The target is a putative quinol monooxygenase from Microbacteriaceae, possibly a single domain of the protein. The site combines a helical surface with neighbouring strands and a loop, and the binder is a 120-residue nanobody. Every complex here is modelled, so structures and binding outcomes alike are computed, not measured.

Target sequence: MTSAHQGQQKILFAEFTARRGHEEEVNELLIGLTQQVRQEPGCVAFLPHRLAENAAKFFVYEIYRDDAAFEQHISAPYGLEFNTRLTPLIEEDASQLTWLRSIE

Starting nanobody, the initial baseline: QVQLQESGGGLVQAGGSLRLSCAASGSTDSIIYMGWYRQAPGKEREFVAGIYLRFGKSYADSVKGRFTISRDNDTVYLQMNSLKPEDTAVYYCAANTSSSPDYEDNPAYWGQGTQVTVSS

Structure prediction before any mutation:
């Protein structure tokens, strides 16, 4: 019973748009975060992108092994630092999250 | 056990602003997600905005750019600007102590609701 719930992956994407002139600073922050997130034991995927037709727009596809993995991820000190530094550089008030369900 | 109490609802003219508050009490250190939902007469309850600690936020398309969710300790706020008659509803605060793909669809804890009425 508990194994079935703990086996459910947490799948989402995050979006944010760099303010004009801050695109490369956001890019560098995200590269740094990516290296740390991929070291999390519960991180299945952390795939950062910029939209091909709008290089100011960032899109990050994320998969965590289960609820506990996601909770550890959002509580990590390096993630909190990233979000603090990110917020003044983007047009949104925070990362914009969209949860996904696998169709398989 | 988490208890949620909303406040700040009321009557406001179209174009006006209101700020809702939701105070959480009980076992609040385990809260991962807090959100706002609303239910207009004759409609299903719908998601408005959600916040995942300091990680990120989610907004319904109908309120993007007008509403801002924020959190200070165990209190979550909804700043509602440029209000429209279509925003008239009972607004509910909700919380979850665990993460799931259904956080926004099926929160575990709910407040009693606060009425927001936007007149023309």
């Amino acid at each position: 019973m508990t194994s079935a719930h703990q086996g459910q992956q947490k799948i989402l994407f995050a979006e944010f748009t760099a303010r004009r002139g801050h695109e490369e600073e956001v890019n560098e922050l995200l590269i740094g975060l990516t290296q740390q997130v991929r070291q999390e034991p519960g991180c299945v995927a952390f795939l950062p992108h910029r939209l091909a037709e709008n290089a100011a727009k960032f899109f990050v596809y994320e998969i965590y092994r289960d609820d506990a993995a996601f909770e550890q991820h959002i509580s990590a000190p390096y993630g909190l630092e990233f979000n603090t530094r990110l917020t003044p550089l983007i047009e949104e008030d925070a990362s914009q999250l969209t949860w996904l369900r696998s169709i398989e | 056990q988490v208890q949620l109490q909303e406040s700040g609802g009321g009557l406001v003219q179209a174009g006006g602003s209101l700020r809702l508050s939701c105070a959480a009490s009980g076992s609040t250190d385990s809260i991962i997600y807090m959100g706002w939902y609303r239910q207009a007469p004759g409609k299903e309850r719908e998601f408005v905005a959600g916040i995942y600690l300091r990680f990120g936020k989610s907004y319904a398309d109908s309120v993007k750019g007008r509403f801002t969710i924020s959190r200070d300790n165990d209190t979550v706020y909804l700043q509602m600007n440029s209000l429209k008659p279509e925003d008239t509803a009972v607004y509910y605060c909700a919380a979850n102590t665990s993460s799931s793909p259904d956080y926004e669809d099926n929160p575990a804890y709910w407040g009693q609701g606060t009425q927001v009425t936007v007149s023309s």

Numbering runs sequentially along each chain rather than by an antibody scheme, and all changes are in the binder.

What happens with F55L and Y59I in CDR2?

Prediction: Affinity decreases sharply. Phe55 lies against target Leu12, Phe70, His73, Ile74 and Leu97, whereas the smaller leucine misses Leu12 and His73. Ile59 loses tyrosine's hydrogen bond to target Asp93. Either loss could be responsible.

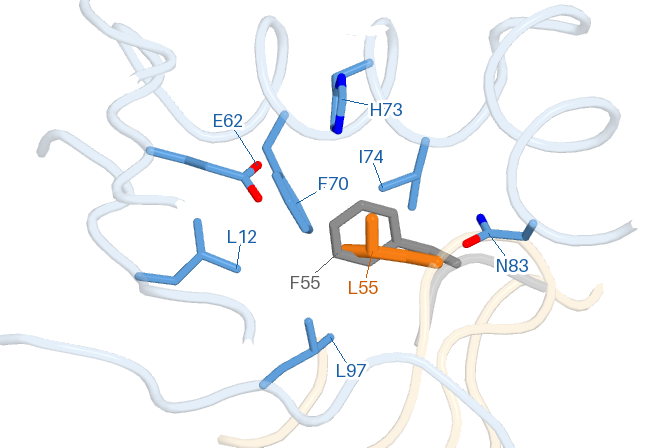
F55L near target Phe70, His73 and Leu97, with the old side chain gray, the new orange and target residues blue. The close-ups each come from a single predicted structure, whose polar contacts are dashed; only those that persist from model to model count as bonds in the text.

What about F55G alone?

Prediction: This design is expected to be a much weaker binder. Glycine only grazes target Asn83 and Ala94, and new contacts elsewhere apparently cannot replace the ring's hydrophobic packing.

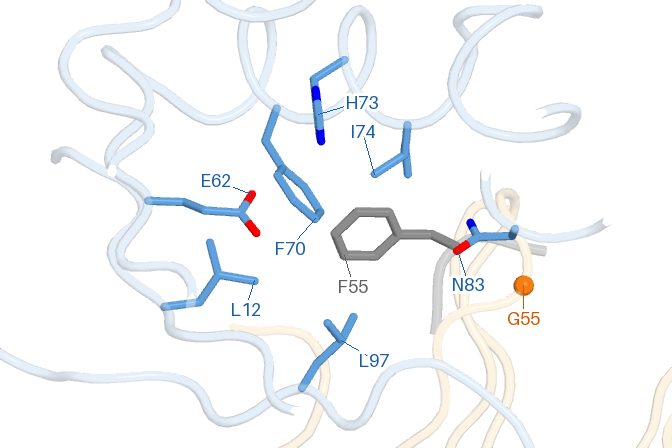
F55G with target Leu12, Phe70 and Leu97.

How does Y59P fare?

Prediction: Affinity falls steeply, and no reliable complex emerges. Proline cannot donate tyrosine's hydrogen bond to target Asp93 and may also distort the binder's backbone.

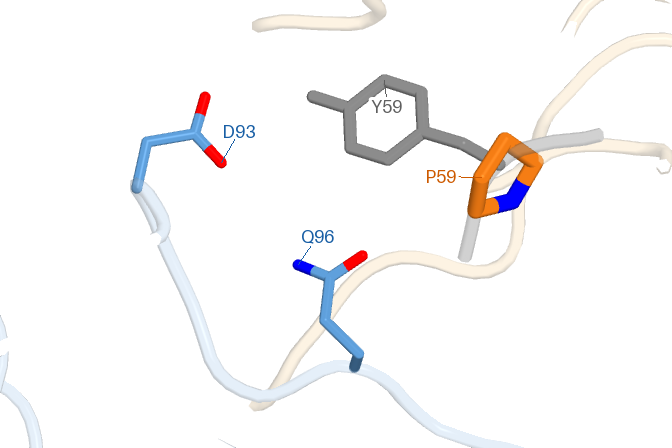
Y59P with target Asp93 and Gln96.

What follows from Y52F, R54I and G56F in CDR2?

Prediction: Affinity decreases. Phe52 lacks the hydroxyl that bonds to target Trp99, and Ile54 loses the backbone bond to target Asn83. Phe56 meets target Ile74 and Leu97, while the pose shifts and binder Phe55 leaves its helical contacts, possibly through crowding.

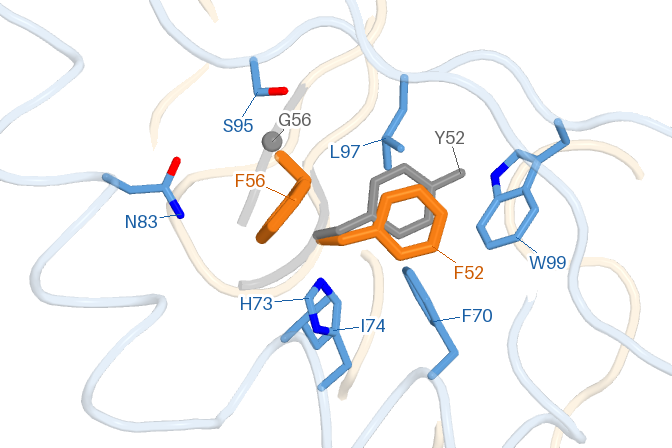
Y52F and G56F with target Ile74, Leu97 and Trp99.

What does R54N do?

Prediction: The design is expected to be a stronger binder and becomes the baseline. Asn54 keeps the backbone hydrogen bond to target Asn83 and adds packing against Leu80. The shorter, neutral side chain probably fits better beside this helix.

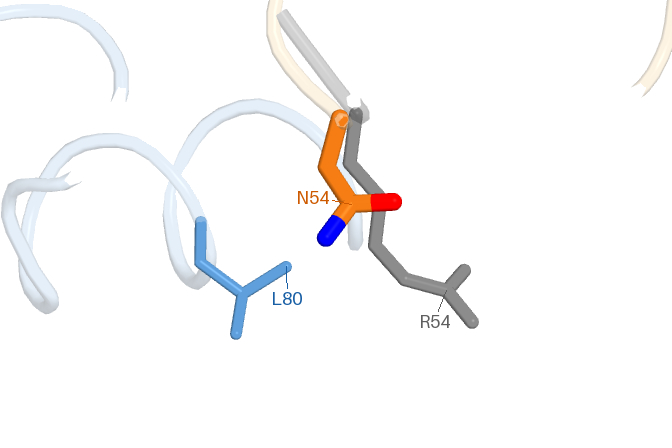
R54N with target Leu80.

What about P101T in CDR3?

Prediction: Affinity is essentially unchanged, so the baseline stays. A backbone hydrogen bond to target Lys10 gives way to one with Asp67, plus contact with Gln8, apparently an even trade.

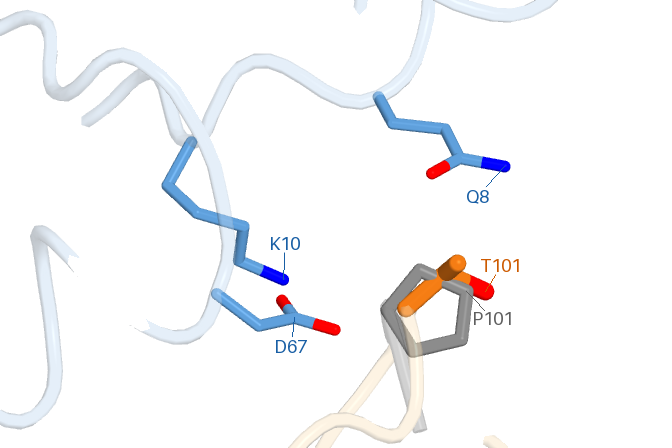
P101T with target Gln8, Lys10 and Asp67.

How do I32V in CDR1 and Y103F in CDR3 fare together?

Prediction: A weaker binder is expected. Val32 still touches target Glu71, but Phe103 loses tyrosine's hydrogen bonds to target Asp67 and Glu71 and its packing on Lys10 and Trp99. The missing hydroxyl may matter here, though neither change is isolated.

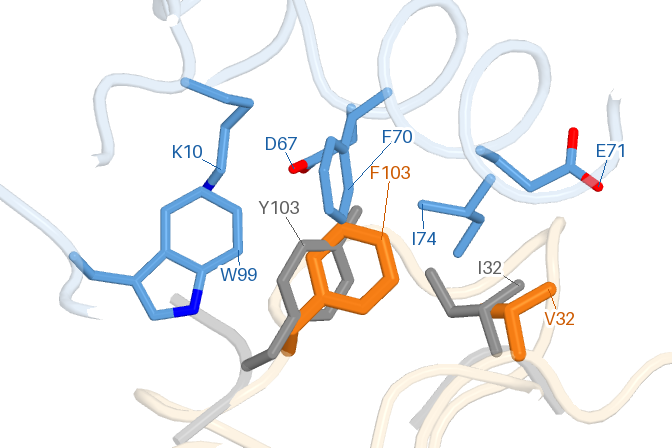
Y103F and I32V with target Asp67, Phe70 and Glu71.

What happens with Y52L, K57N and Y59E?

Prediction: Affinity drops greatly, with no dependable pose. The changes remove the ring lying on target Trp99 and both side chains that bond to target Asp93. Glu59 might also repel that aspartate.

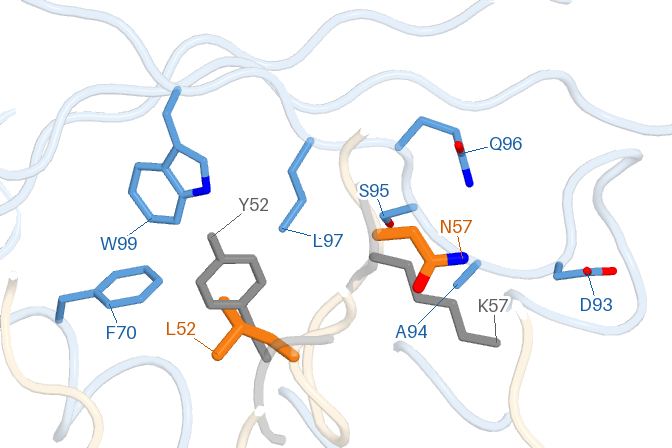
K57N and Y52L with target Asp93, Leu97 and Trp99.

And K57E with S98T?

Prediction: Affinity decreases. Glu57 keeps the backbone pairing with target Ser95 and Leu97 and gains a bond to Gln96, but replaces the salt bridge to Asp93 with like charges. Binder Tyr59 also loses Asp93. Thr98, in CDR3, scarcely meets the target, so charge reversal is the likelier cause.

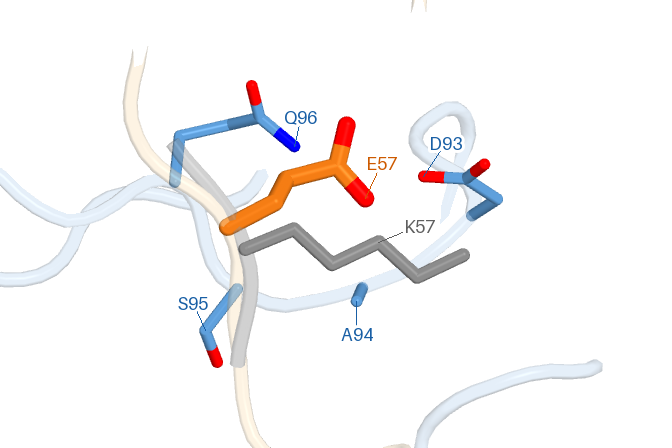
K57E with target Asp93, Ser95 and Gln96.

What comes of I32V with F55G?

Prediction: Affinity increases, and both changes join the baseline. The ring's packing disappears, but Val32 reaches target Ile74, binder Leu53 meets target Ser75, and binder Asn54 forms a backbone-to-backbone hydrogen bond with Ile74. Glycine may let the loop settle against the helix. F55G alone lowered predicted affinity in the starting design, so its effect seems to depend on Asn54, Val32 or both.

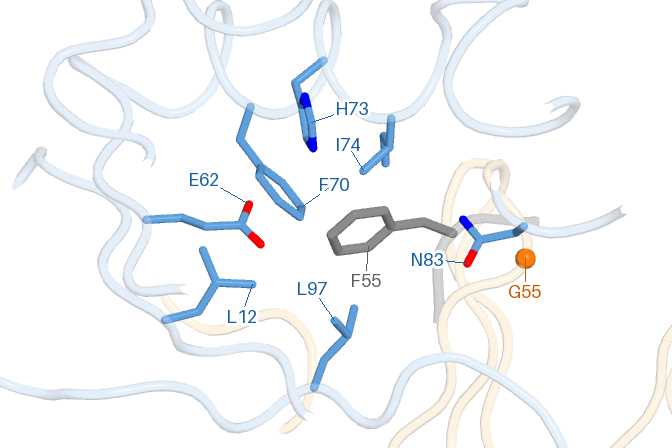
F55G with target Phe70, Ile74 and Asn83.

What about Y52M, N54F and D105K?

Prediction: A far weaker binder is expected, and the model finds no convincing pose. The changes remove the ring on target Trp99, add bulk beside target Ile74 and reverse the charge paired with target Arg101. Their shares cannot be separated.

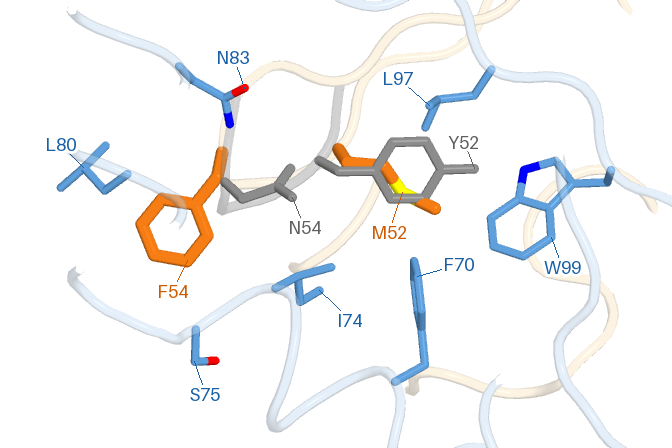
N54F and Y52M with target Ile74, Asn83 and Trp99.

How does D105E in CDR3 compare?

Prediction: Affinity stays about level, and the baseline is kept. The longer glutamate preserves the salt bridge to target Arg101.

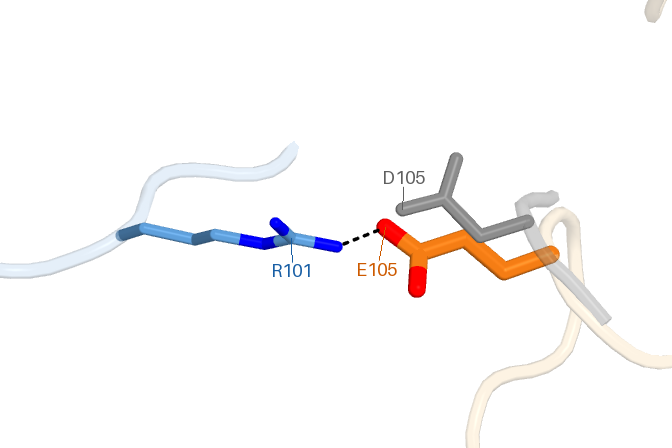
D105E with target Arg101.

What do G55S and P101W do?

Prediction: Affinity decreases. Ser55 touches target Ile74 and Trp101 lies against target Phe70 and Trp99, but binder Val32 and Asn54 lose their hold on Ile74. The added bulk may unseat the loops.

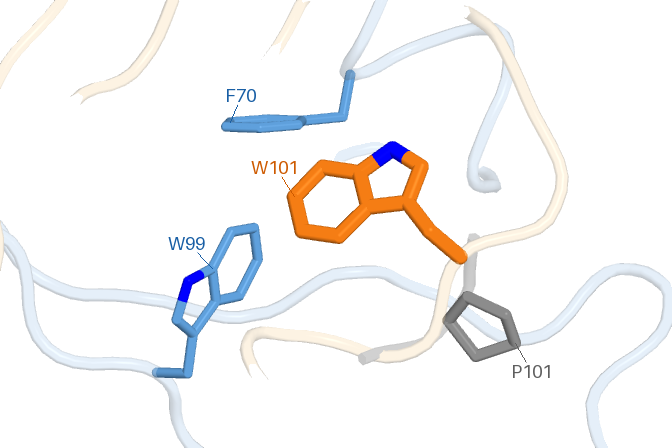
P101W with target Phe70 and Trp99, the old binder laid onto the new pose.

What about Y59W?

Prediction: This is expected to be a much weaker binder. Tryptophan still touches target Gln96 but loses Asp93, and binder Ser58 loses its bond to the backbone of target Leu97. An aromatic ring alone seems insufficient without tyrosine's shape and hydroxyl.

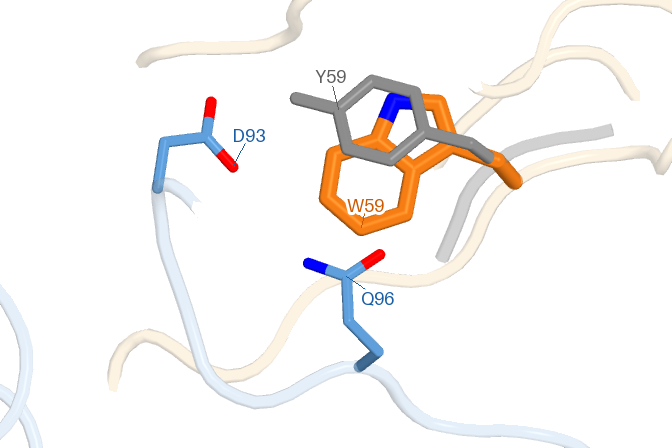
Y59W with target Asp93 and Gln96.

How does the combination of D29S, D102G and Y103F fare?

Prediction: Affinity increases, making this the baseline. Ser29, in CDR1, stays off the target. Gly102 bonds through its backbone to target Asp67, and Phe103 lies against target Lys10, Asp67, Phe70 and Glu71, where tyrosine by now touches only Phe70. Binder Asp102 and Asp105 both give up salt bridges to target Arg101. Glycine's flexibility may help seat the ring, but no change is isolated.

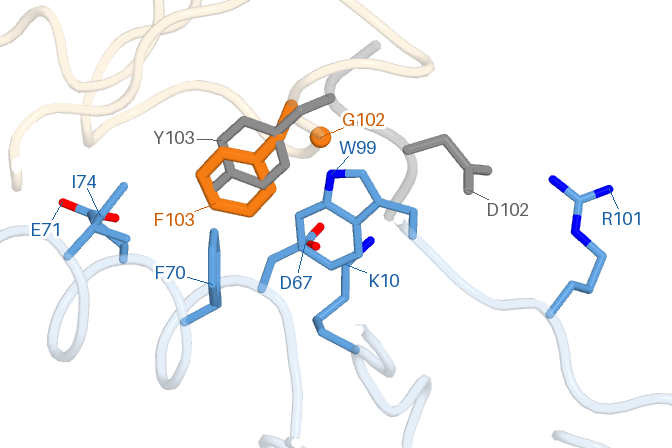
Y103F and D102G with target Asp67, Phe70 and Arg101.

What follows from S58T, T97V and P101T?

Prediction: Affinity decreases. Thr58 rests against target Leu97 instead of bonding to its backbone, and binder Val32 loses target Ile74. Val97 and Thr101 have little or no target contact. The lost bond is a plausible cause, despite new CDR3 bonds to target Glu71.

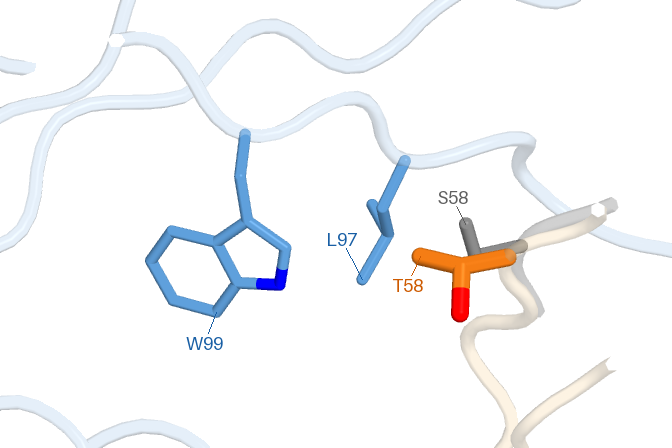
S58T with target Leu97 and Trp99.

What does Y52H do?

Prediction: Affinity decreases steeply. Histidine retains target Phe70, Ile74 and Leu97 but loses both packing and hydrogen bonding with Trp99, suggesting that tyrosine's reach matters.

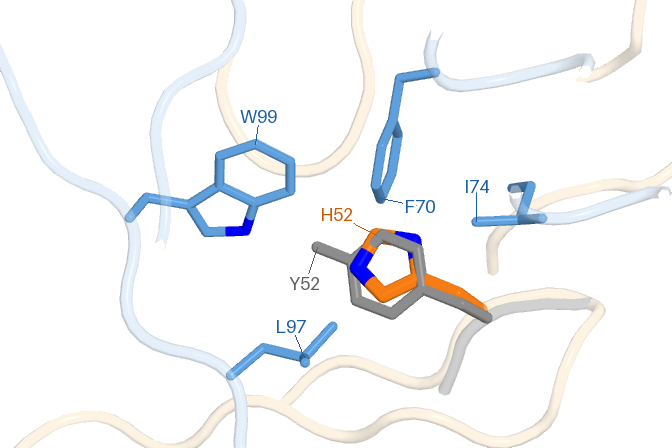
Y52H with target Phe70, Leu97 and Trp99.

And N54R?

Prediction: A much weaker binder is expected. Arginine keeps the backbone bond to target Asn83 and touches Ser75 and Leu80, but loses the packing and backbone pairing with Ile74. This supports the idea that the Gly55 loop relies on Asn54.

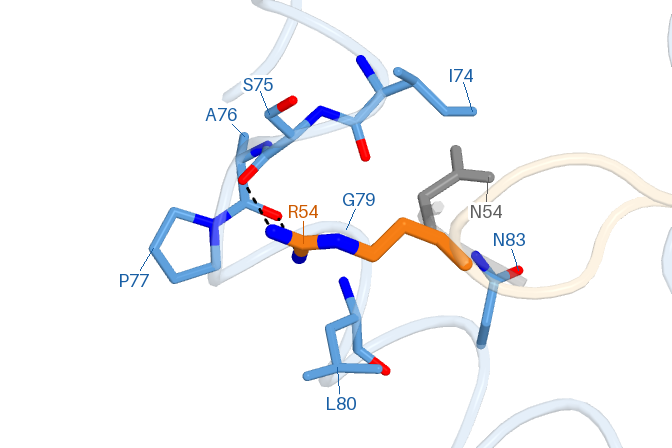
N54R with target Ile74, Ser75 and Leu80.

What happens with N54P, G55Q and D105Q?

Prediction: Affinity falls sharply. Pro54 touches target Ile74 and Leu80 but has no backbone NH and loses the bonds to Ile74 and Asn83. Gln55 bonds to target Asn83 and Gln105 meets target Trp99, yet binder Val32, Tyr52 and Leu53 lose helical contacts, suggesting a poorer fit.

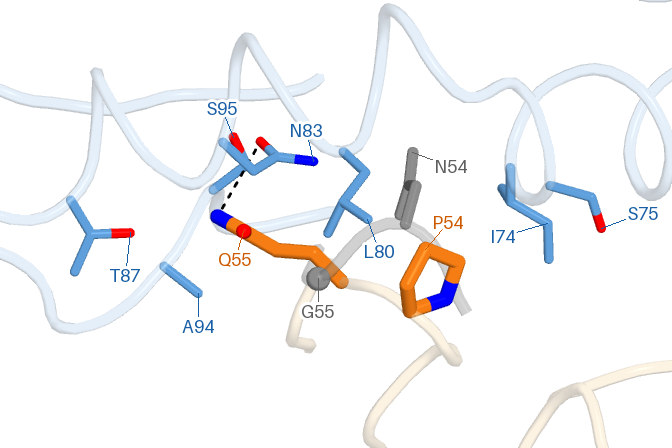
N54P and G55Q with target Ile74, Leu80 and Asn83.

The best design overall carries D29S, I32V, R54N, F55G, D102G and Y103F. It is expected to be a far stronger binder than the start, and its interface is modelled with confidence.

Final sequence: QVQLQESGGGLVQAGGSLRLSCAASGSTSSIVYMGWYRQAPGKEREFVAGIYLNGGKSYADSVKGRFTISRDNDTVYLQMNSLKPEDTAVYYCAANTSSSPGFEDNPAYWGQGTQVTVSS

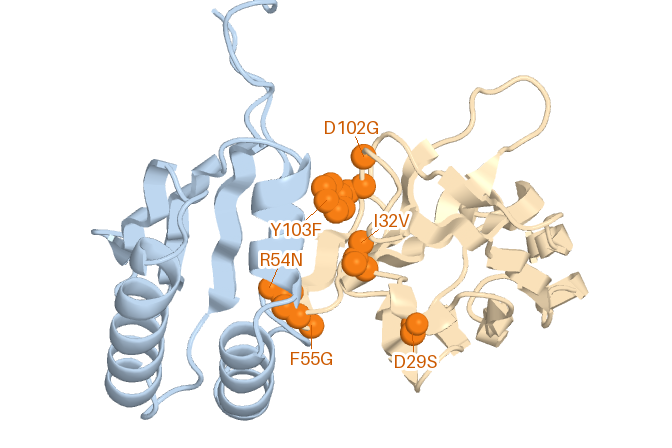
The final complex, target pale blue and binder pale orange, with side chains that differ from the start as orange spheres.

The predictions favor an interface carried mainly by CDR2. Binder Tyr52 spans the hydrophobic patch of target Phe70, Ile74, Leu97 and Trp99, hydrogen bonding to the last. Positive Lys57 and the hydroxyl of Tyr59 engage target Asp93, while Ser58 bonds to the backbone of target Leu97. Against the helices, the predictions favor compact Asn54 with Gly55, alongside Val32 on target Ile74. In CDR3 they favor Gly102 with Phe103 near target Asp67 and Phe70, even without salt bridges to Arg101.

They disfavor replacing either CDR2 tyrosine, putting negative charge near target Asp93, or placing a bulky residue or proline at binder position 54. Glycine at 55 and phenylalanine at 103 are favored only in combination with other changes, so neither should be transplanted alone.